Scientist: The target is a bacterial Macro domain-containing protein: MGENEIFVFGSNVNGYHGGGAARFAMNNFGAVWGNGEGLQGSSYAIPTMEGLDNMQNAVKRFYLFARAHENYKFYVTPIACGIAGYKPEEIAPMFLEIAHLDNVFLPLSFWKVLTDKMLQL

The starting nanobody, numbered sequentially like the target, is: QVQLVESGGGLVQAGGSLRLSCAASGRTSRVLAVGWFRQAPGKEREFVAAIIWNGGITYYADSVKGRFTISRDNAKNTVYLQMNSLKPEDTAVYYCAALSVVTVGGKPVTVDYWGQGTQVTVSS

Structure prediction before any mutation:
């Protein structure tokens, strides 16, 4: 990851980065134990363990942050699709408005959901 | 409210090349992806290639991989399809399509916009 590149990962609200993408972010991108949301080091945490409604609100907060910080490039993992157990079809629609931002890069599994009718993959 | 205009079609001999252009205008800031489709006489429209606006990820139908290249310019309003090593079976009307985001009842949804098409004819 280069300068101003931000690893976006799923977290619990308490920031207990003990496994999955959260542990990877702590080991590699400066995520902070105890910090469950927002910019931390070269990473950004989105709370994913407190239900879909709370996750949708957290994704909206990420959208506003990314839109306000055009100098950062945000690389989004398939959040909530690991330990939290959701499928890309359930999560990717939350990212539809974010998908048009020039500085946000979604994982392939989310793009497949968002562009299904065009790509016919 | 995205308008797409294709150009660059024509008659070419087998083995030749053409470059199609798709000029987008209107509300292009919400475009997610642009693709090319084609329809030969008596056949259903088929996917050819697409480019994802963010990050430039590209997709190709198996029948055109290695021969066709989709790209966009730095101004982000024009998408190209470079078609090399053309075959008679590539003969079709080629359509540009854009997938965009709109808000309906406070909820984002996708909408597709289509160009009018440009004829490509490959003679043997």
């Amino acid at each position: 990851m280069g300068e101003n590149e931000i690893f976006v990962f799923g977290s619990n609200v308490n920031g207990y980065h003990g496994g999955g993408a959260a542990r990877f972010a702590m080991n590699n991108f400066g995520a902070v134990w105890g910090n469950g949301e927002g910019l931390q080091g070269s990473s950004y945490a989105i709370p994913t363990m407190e239900g879909l409604d709370n996750m949708q609100n957290a994704v909206k907060r990420f959208y506003l942050f990314a839109r306000a910080h055009e100098n950062y490039k945000f690389y989004v993992t398939p959040i909530a699709c690991g330990i939290a157990g959701y499928k890309p079809e359930e999560i990717a629609p939350m990212f539809l408005e974010i998908a048009h931002l020039d500085n946000v890069f979604l994982p392939l599994s989310f793009w497949k959901v968002l562009t299904d009718k065009m790509l016919q993959l | 409210q995205v308008q797409l205009v294709e150009s660059g079609g024509g008659l070419v001999q087998a083995g030749g090349s053409l470059r199609l252009s798709c000029a987008a205008s209107g509300r292009t800031s919400r475009v997610l992806a642009v693709g090319w489709f084609r329809q030969a006489p008596g056949k259903e429209r088929e996917f050819v290639a697409a480019i994802i606006w963010n990050g430039g990820i590209t997709y190709y139908a198996d029948s055109v991989k290695g021969r066709f290249t989709i790209s966009r310019d730095n101004a982000k309003n024009t998408v190209y399809l470079q078609m090399n090593s053309l075959k008679p079976e590539d003969t079709a009307v080629y359509y540009c399509a854009a997938l965009s985001v709109v808000t309906v009842g406070g909820k984002p949804v996708t909408v597709d916009y289509w160009g009018q098409g440009t004829q490509v004819t490959v003679s043997s």

Colleague: All structures here are models, and all effects on binding are predicted from them rather than measured.

Scientist: What does Arg30→Gln + Leu32→Asn do in the binder's CDR1?

Colleague: Predicted affinity is lower. Arg30 forms a salt bridge with target Glu97 and a hydrogen bond to His100, while Leu32 rests against target Ala99, His100 and Trp111. The mutant has no reliable pose, but losing the charge or the hydrophobic side chain could be responsible.

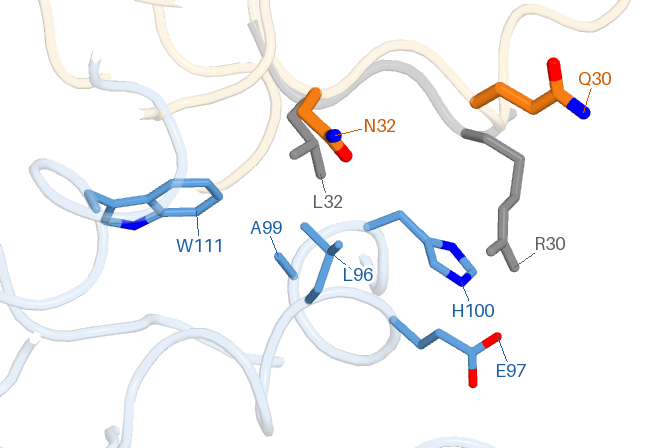
Arg30→Gln + Leu32→Asn overlaid on the reference pose near target Glu97, His100 and Trp111, with old side chains gray, new ones orange and target residues blue. The close-ups each come from a single predicted structure, whose polar contacts are dashed; some don't hold up in repeat predictions, and the text doesn't count them.

Scientist: And Ala33→Glu + Val111→Tyr?

Colleague: This mutant is predicted to bind worse. Binder Ala33 grazes target Thr115 and Met118, and binder Val111 grazes target Lys117. The new arrangement is uncertain, though a carboxylate beside methionine may be costly.

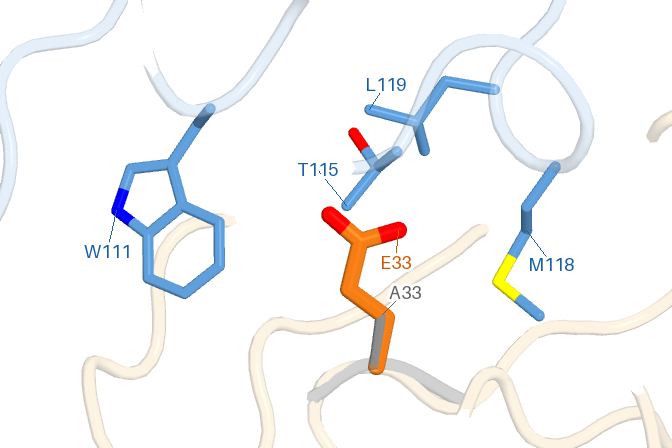
Ala33→Glu overlaid on the reference pose near target Thr115 and Met118.

Scientist: How does Leu32→Met + Asn54→Tyr fare?

Colleague: It is inferior by the score, and cannot be placed with confidence. Asn54, in CDR2, hydrogen-bonds to the backbone of target Leu101 and Val104, which a bulky tyrosine probably cannot reproduce. Methionine may also disturb the packing at binder position 32.

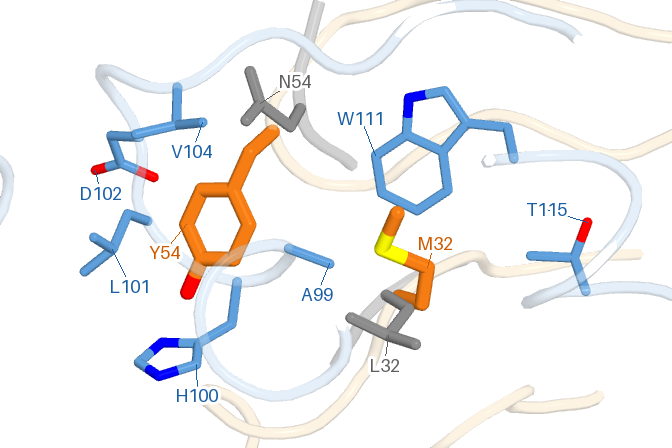
Leu32→Met + Asn54→Tyr overlaid on the reference pose near target His100, Leu101 and Val104.

Scientist: What about Ala98→Ile in CDR3?

Colleague: The substitution is computed to be unfavorable. The alanine only brushes target Met118. A branched side chain may not fit there, but no dependable pose shows why.

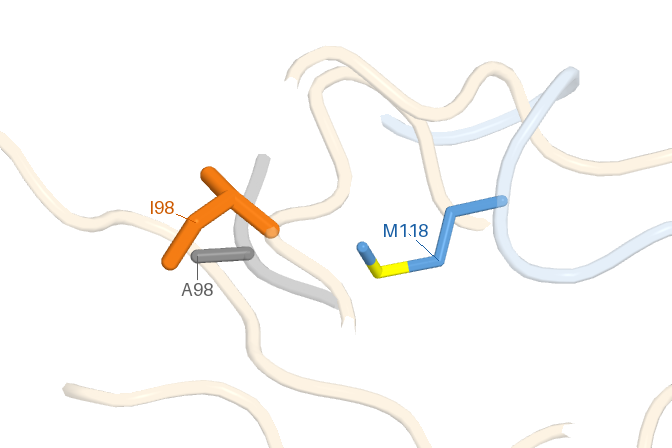
Ala98→Ile overlaid on the reference pose near target Met118.

Scientist: And Ala33→Thr + Tyr59→Ile?

Colleague: We expect a weaker binder. The pair enlarges the alanine near target Thr115 and Met118 and removes a CDR2 ring lying against target Leu108 and Leu119. With the pose unresolved, either could matter.

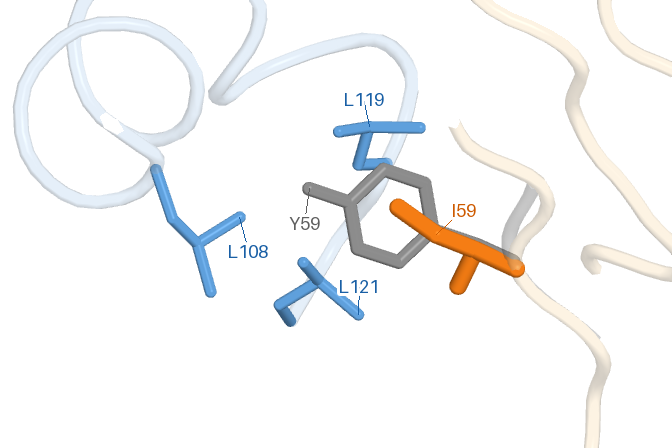
Tyr59→Ile overlaid on the reference pose near target Leu108 and Leu119.

Scientist: What happens with Leu32→Tyr + Gly55→Phe?

Colleague: Predicted affinity is higher, and this becomes the reference, the design to beat. Tyr32 keeps target Ala99, trades His100 and Trp111 for Leu96 and Leu114, and hydrogen-bonds to the Leu114 backbone. Gly55 hardly reaches target Phe105, whereas Phe55 covers it along with Asp102 and Trp111. Binder Asn54 switches its backbone bonding to target His100, and binder Tyr59 leaves target Leu108. The rings plausibly bury more hydrophobic surface, though their contributions cannot be separated.

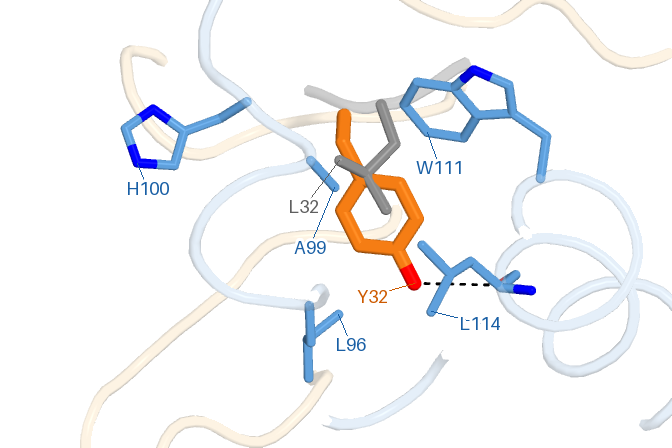
Leu32→Tyr with target Leu96, Ala99, Trp111 and Leu114.

Scientist: From there, Tyr32→Leu + Phe55→Arg?

Colleague: That is inferior by the score. Leu32 touches target Ala99 and Trp111 but loses Leu96 and Leu114, hydrogen bond included. Arg55 retains the phenylalanine's neighbors and adds a bond to the target's Asp102 backbone, which apparently does not compensate.

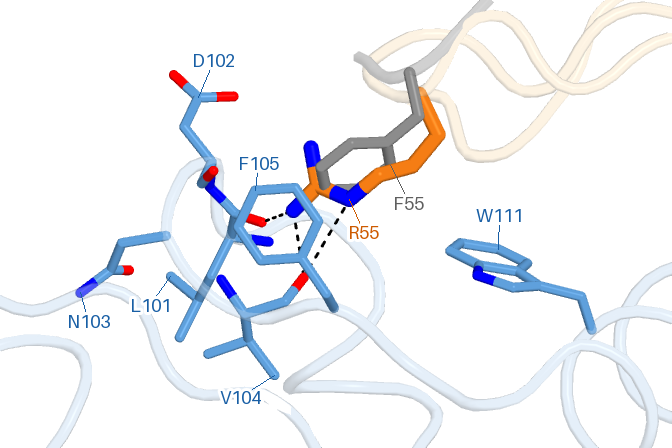
Phe55→Arg with target Asp102, Phe105 and Trp111.

Scientist: How about Tyr32→Val + Ala97→Val?

Colleague: It is predicted to bind far worse, with no trustworthy pose. Valine lacks tyrosine's reach and its hydroxyl for bonding to target Leu114. Binder Ala97, which skims target Met118, also gains bulk, so the cause is ambiguous.

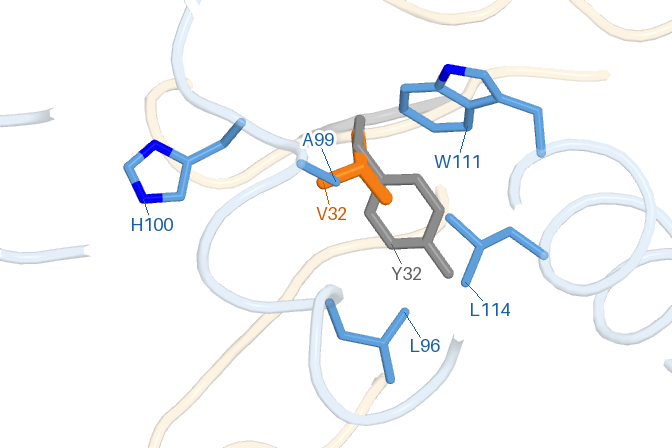
Tyr32→Val with target Leu96, Ala99 and Leu114.

Scientist: And Gly35→Asp in CDR1?

Colleague: Predicted affinity is much lower. The glycine just reaches target Met118. No firm pose emerges, but aspartate could crowd this spot or bury an unpaired charge.

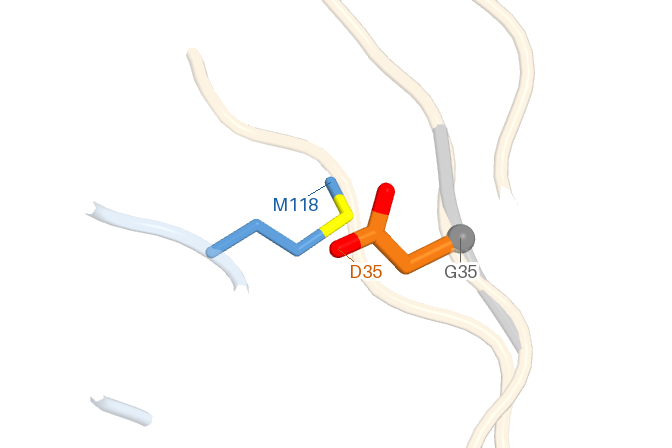
Gly35→Asp overlaid on the reference pose near target Met118.

Scientist: What does Thr103→Arg do in CDR3?

Colleague: It is computed to be strongly unfavorable. The threonine lightly touches target Glu97, a natural partner for arginine, yet the mutant finds no convincing pose. The contacts leave this unexplained.

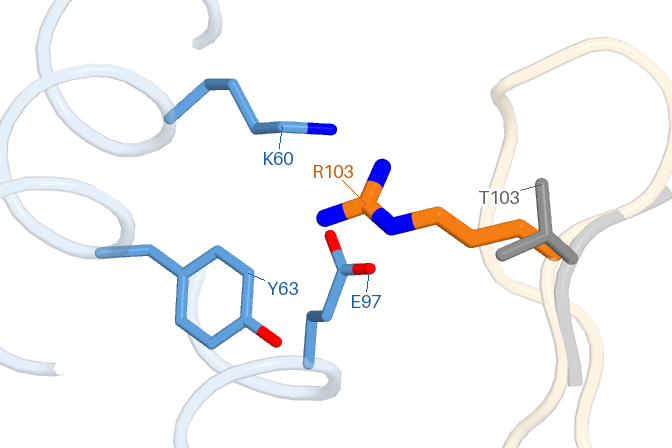
Thr103→Arg overlaid on the reference pose near target Lys60, Tyr63 and Glu97.

Scientist: And Tyr32→Ile + Val101→Tyr?

Colleague: We expect a much weaker binder. Both original residues lean on target Leu96. Isoleucine cannot supply Tyr32's hydrogen bond, and a ring at binder position 101 may be too large, although the geometry is uncertain.

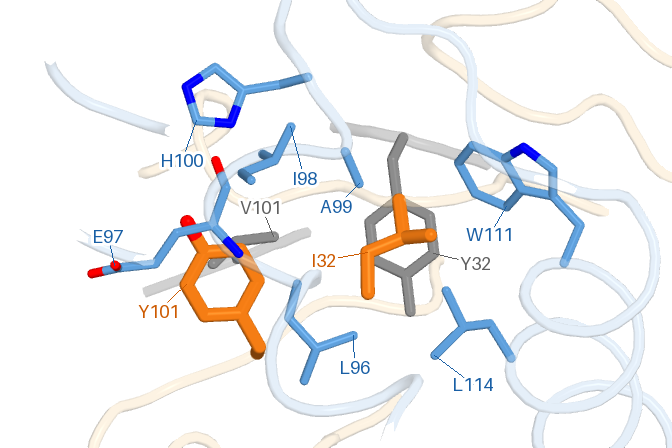
Tyr32→Ile + Val101→Tyr with target Leu96, Glu97 and Leu114.

Scientist: What about Ser29→Gln in CDR1?

Colleague: The mutant is inferior by the score. Both side chains make only marginal contact with target His100, so the interface offers no clear reason.

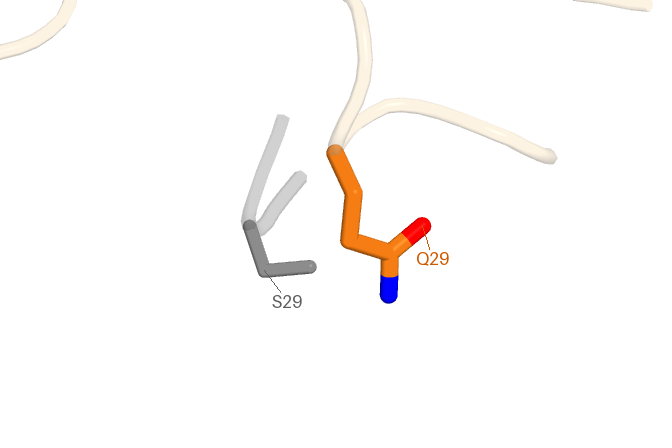
Ser29→Gln, with no target residue near enough to draw.

Scientist: How does Thr103→Arg + Asp112→Gly fare?

Colleague: It is predicted to bind better and becomes the reference. Arg103 forms a salt bridge with target Glu97, despite the like charge of target Lys60 nearby. Binder Asp112 rests on target Leu121, which glycine scarcely touches. Since arginine alone fares badly, the glycine seems decisive, perhaps by loosening CDR3 or removing a charge beside leucine.

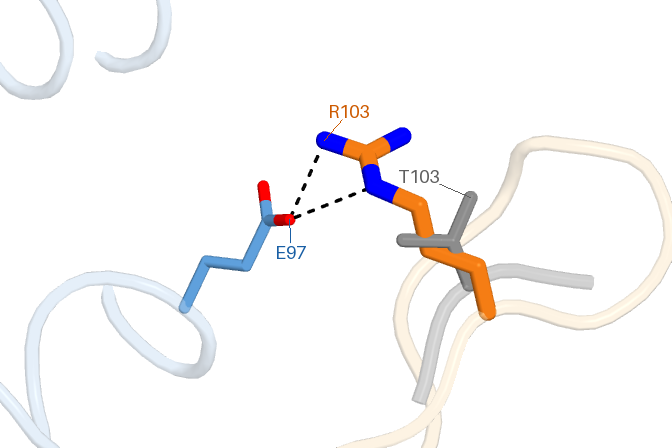
Thr103→Arg with target Glu97.

Scientist: Then Ala50→Ile + Arg103→Lys?

Colleague: Predicted affinity is lower. Lysine keeps the bridge to target Glu97 and the proximity to Lys60. Ile50, in CDR2, presses on target Thr115 and Met118, which alanine only grazes, but binder Ile57 loses target Leu108 and binder Tyr59 trades target Thr115 for Leu108. The added bulk may displace neighbors, though lysine could also contribute.

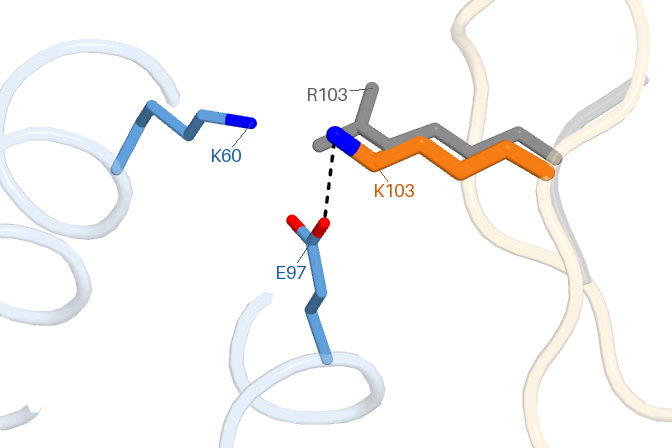
Arg103→Lys with target Lys60 and Glu97.

Scientist: And Ile52→Val in CDR2?

Colleague: It is superior by the score, so valine joins the reference. Both residues sit against target Trp111. The contacts do not explain the gain, though a smaller side chain might fit more comfortably.

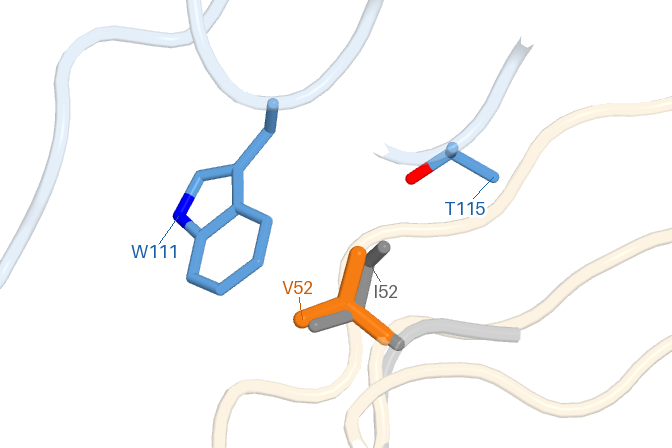
Ile52→Val with target Trp111 and Thr115.

Scientist: What comes of Tyr59→Asn + Gly112→Ile?

Colleague: The pair is computed to be strongly unfavorable. Tyr59 lies along target Lys112 and Thr115 and hydrogen-bonds to the Lys112 backbone, while the shorter asparagine merely brushes target Leu119. Binder Ile112 finds no stable partner. The pose shifts, and binder Asn54 and Phe55 lose target Asp102, with Asn54's hydrogen bond also gone. Either substitution could drive this.

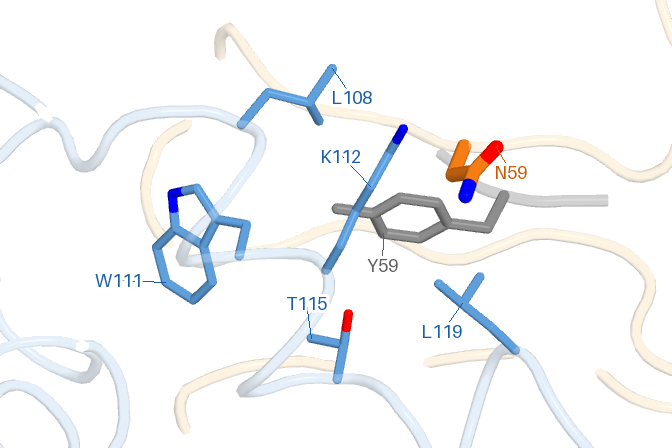
Tyr59→Asn with target Lys112, Thr115 and Leu119.

Scientist: And Asn54→His + Thr110→Ser?

Colleague: Predicted affinity is essentially unchanged, so the reference stays. Histidine preserves the hydrogen bond to the target's His100 backbone and the contact with Asp102. Binder position 110, in CDR3, exchanges target Lys117 for Leu96.

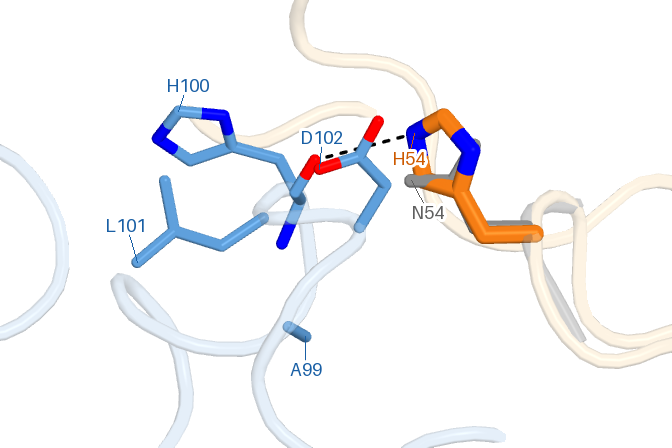
Asn54→His with target His100 and Asp102.

Scientist: What about Gly112→Asp?

Colleague: It is predicted to bind far worse. Aspartate regains contact with target Leu121, and binder Phe37 and Phe47 add contacts, but binder Leu99 loses target Thr115 and binder Thr110 loses target Lys117. This isolates glycine's value when Arg103 is present, possibly through how CDR3 settles.

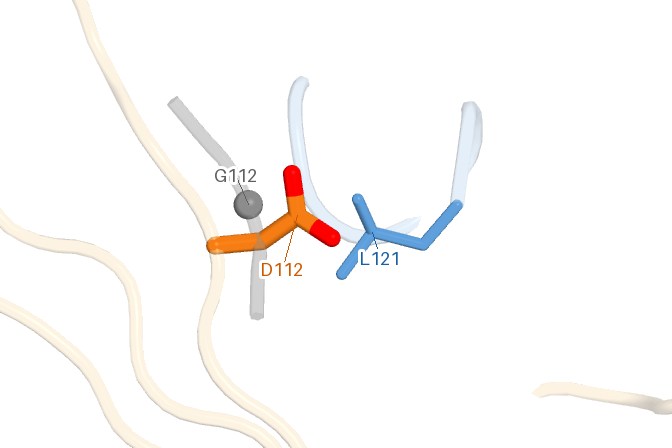
Gly112→Asp with target Leu121.

Scientist: Which design is best overall?

Colleague: The one carrying Leu32→Tyr + Ile52→Val + Gly55→Phe + Thr103→Arg + Asp112→Gly. It is far superior to the start by the score, with a confidently modelled interface: QVQLVESGGGLVQAGGSLRLSCAASGRTSRVYAVGWFRQAPGKEREFVAAIVWNFGITYYADSVKGRFTISRDNAKNTVYLQMNSLKPEDTAVYYCAALSVVRVGGKPVTVGYWGQGTQVTVSS

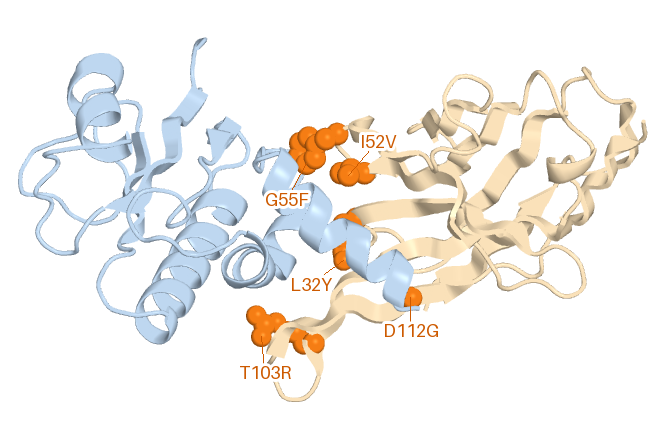
The final complex, with the target pale blue, the binder pale orange and substituted side chains as orange spheres.

Scientist: What does this target want from a binder?

Colleague: The predictions favor aromatic coverage anchored by backbone hydrogen bonds. Binder Tyr32 spans target Leu96, Ala99 and Leu114, Phe55 covers target Phe105 and Trp111 with a compact Val52 alongside, and Tyr59 lies on target Lys112 and Thr115. Binder position 54 bonds to the target's His100 backbone, apparently as either asparagine or histidine.

Hydrophobic binder residues Phe37, Phe47, Leu99 and Trp114 meet the target's end, around Met118, Leu119 and Leu121. Target Glu97 pairs with binder Arg30 and Arg103, the latter favored only alongside Gly112.

The predictions argue against aspartate at binder position 112 in that setting, and against added bulk or charge at binder positions 35 and 98. From paired substitutions, they more tentatively discourage enlarging binder Ala33, Ala50 or Ala97, or replacing the tyrosines at 32 and 59 with smaller residues.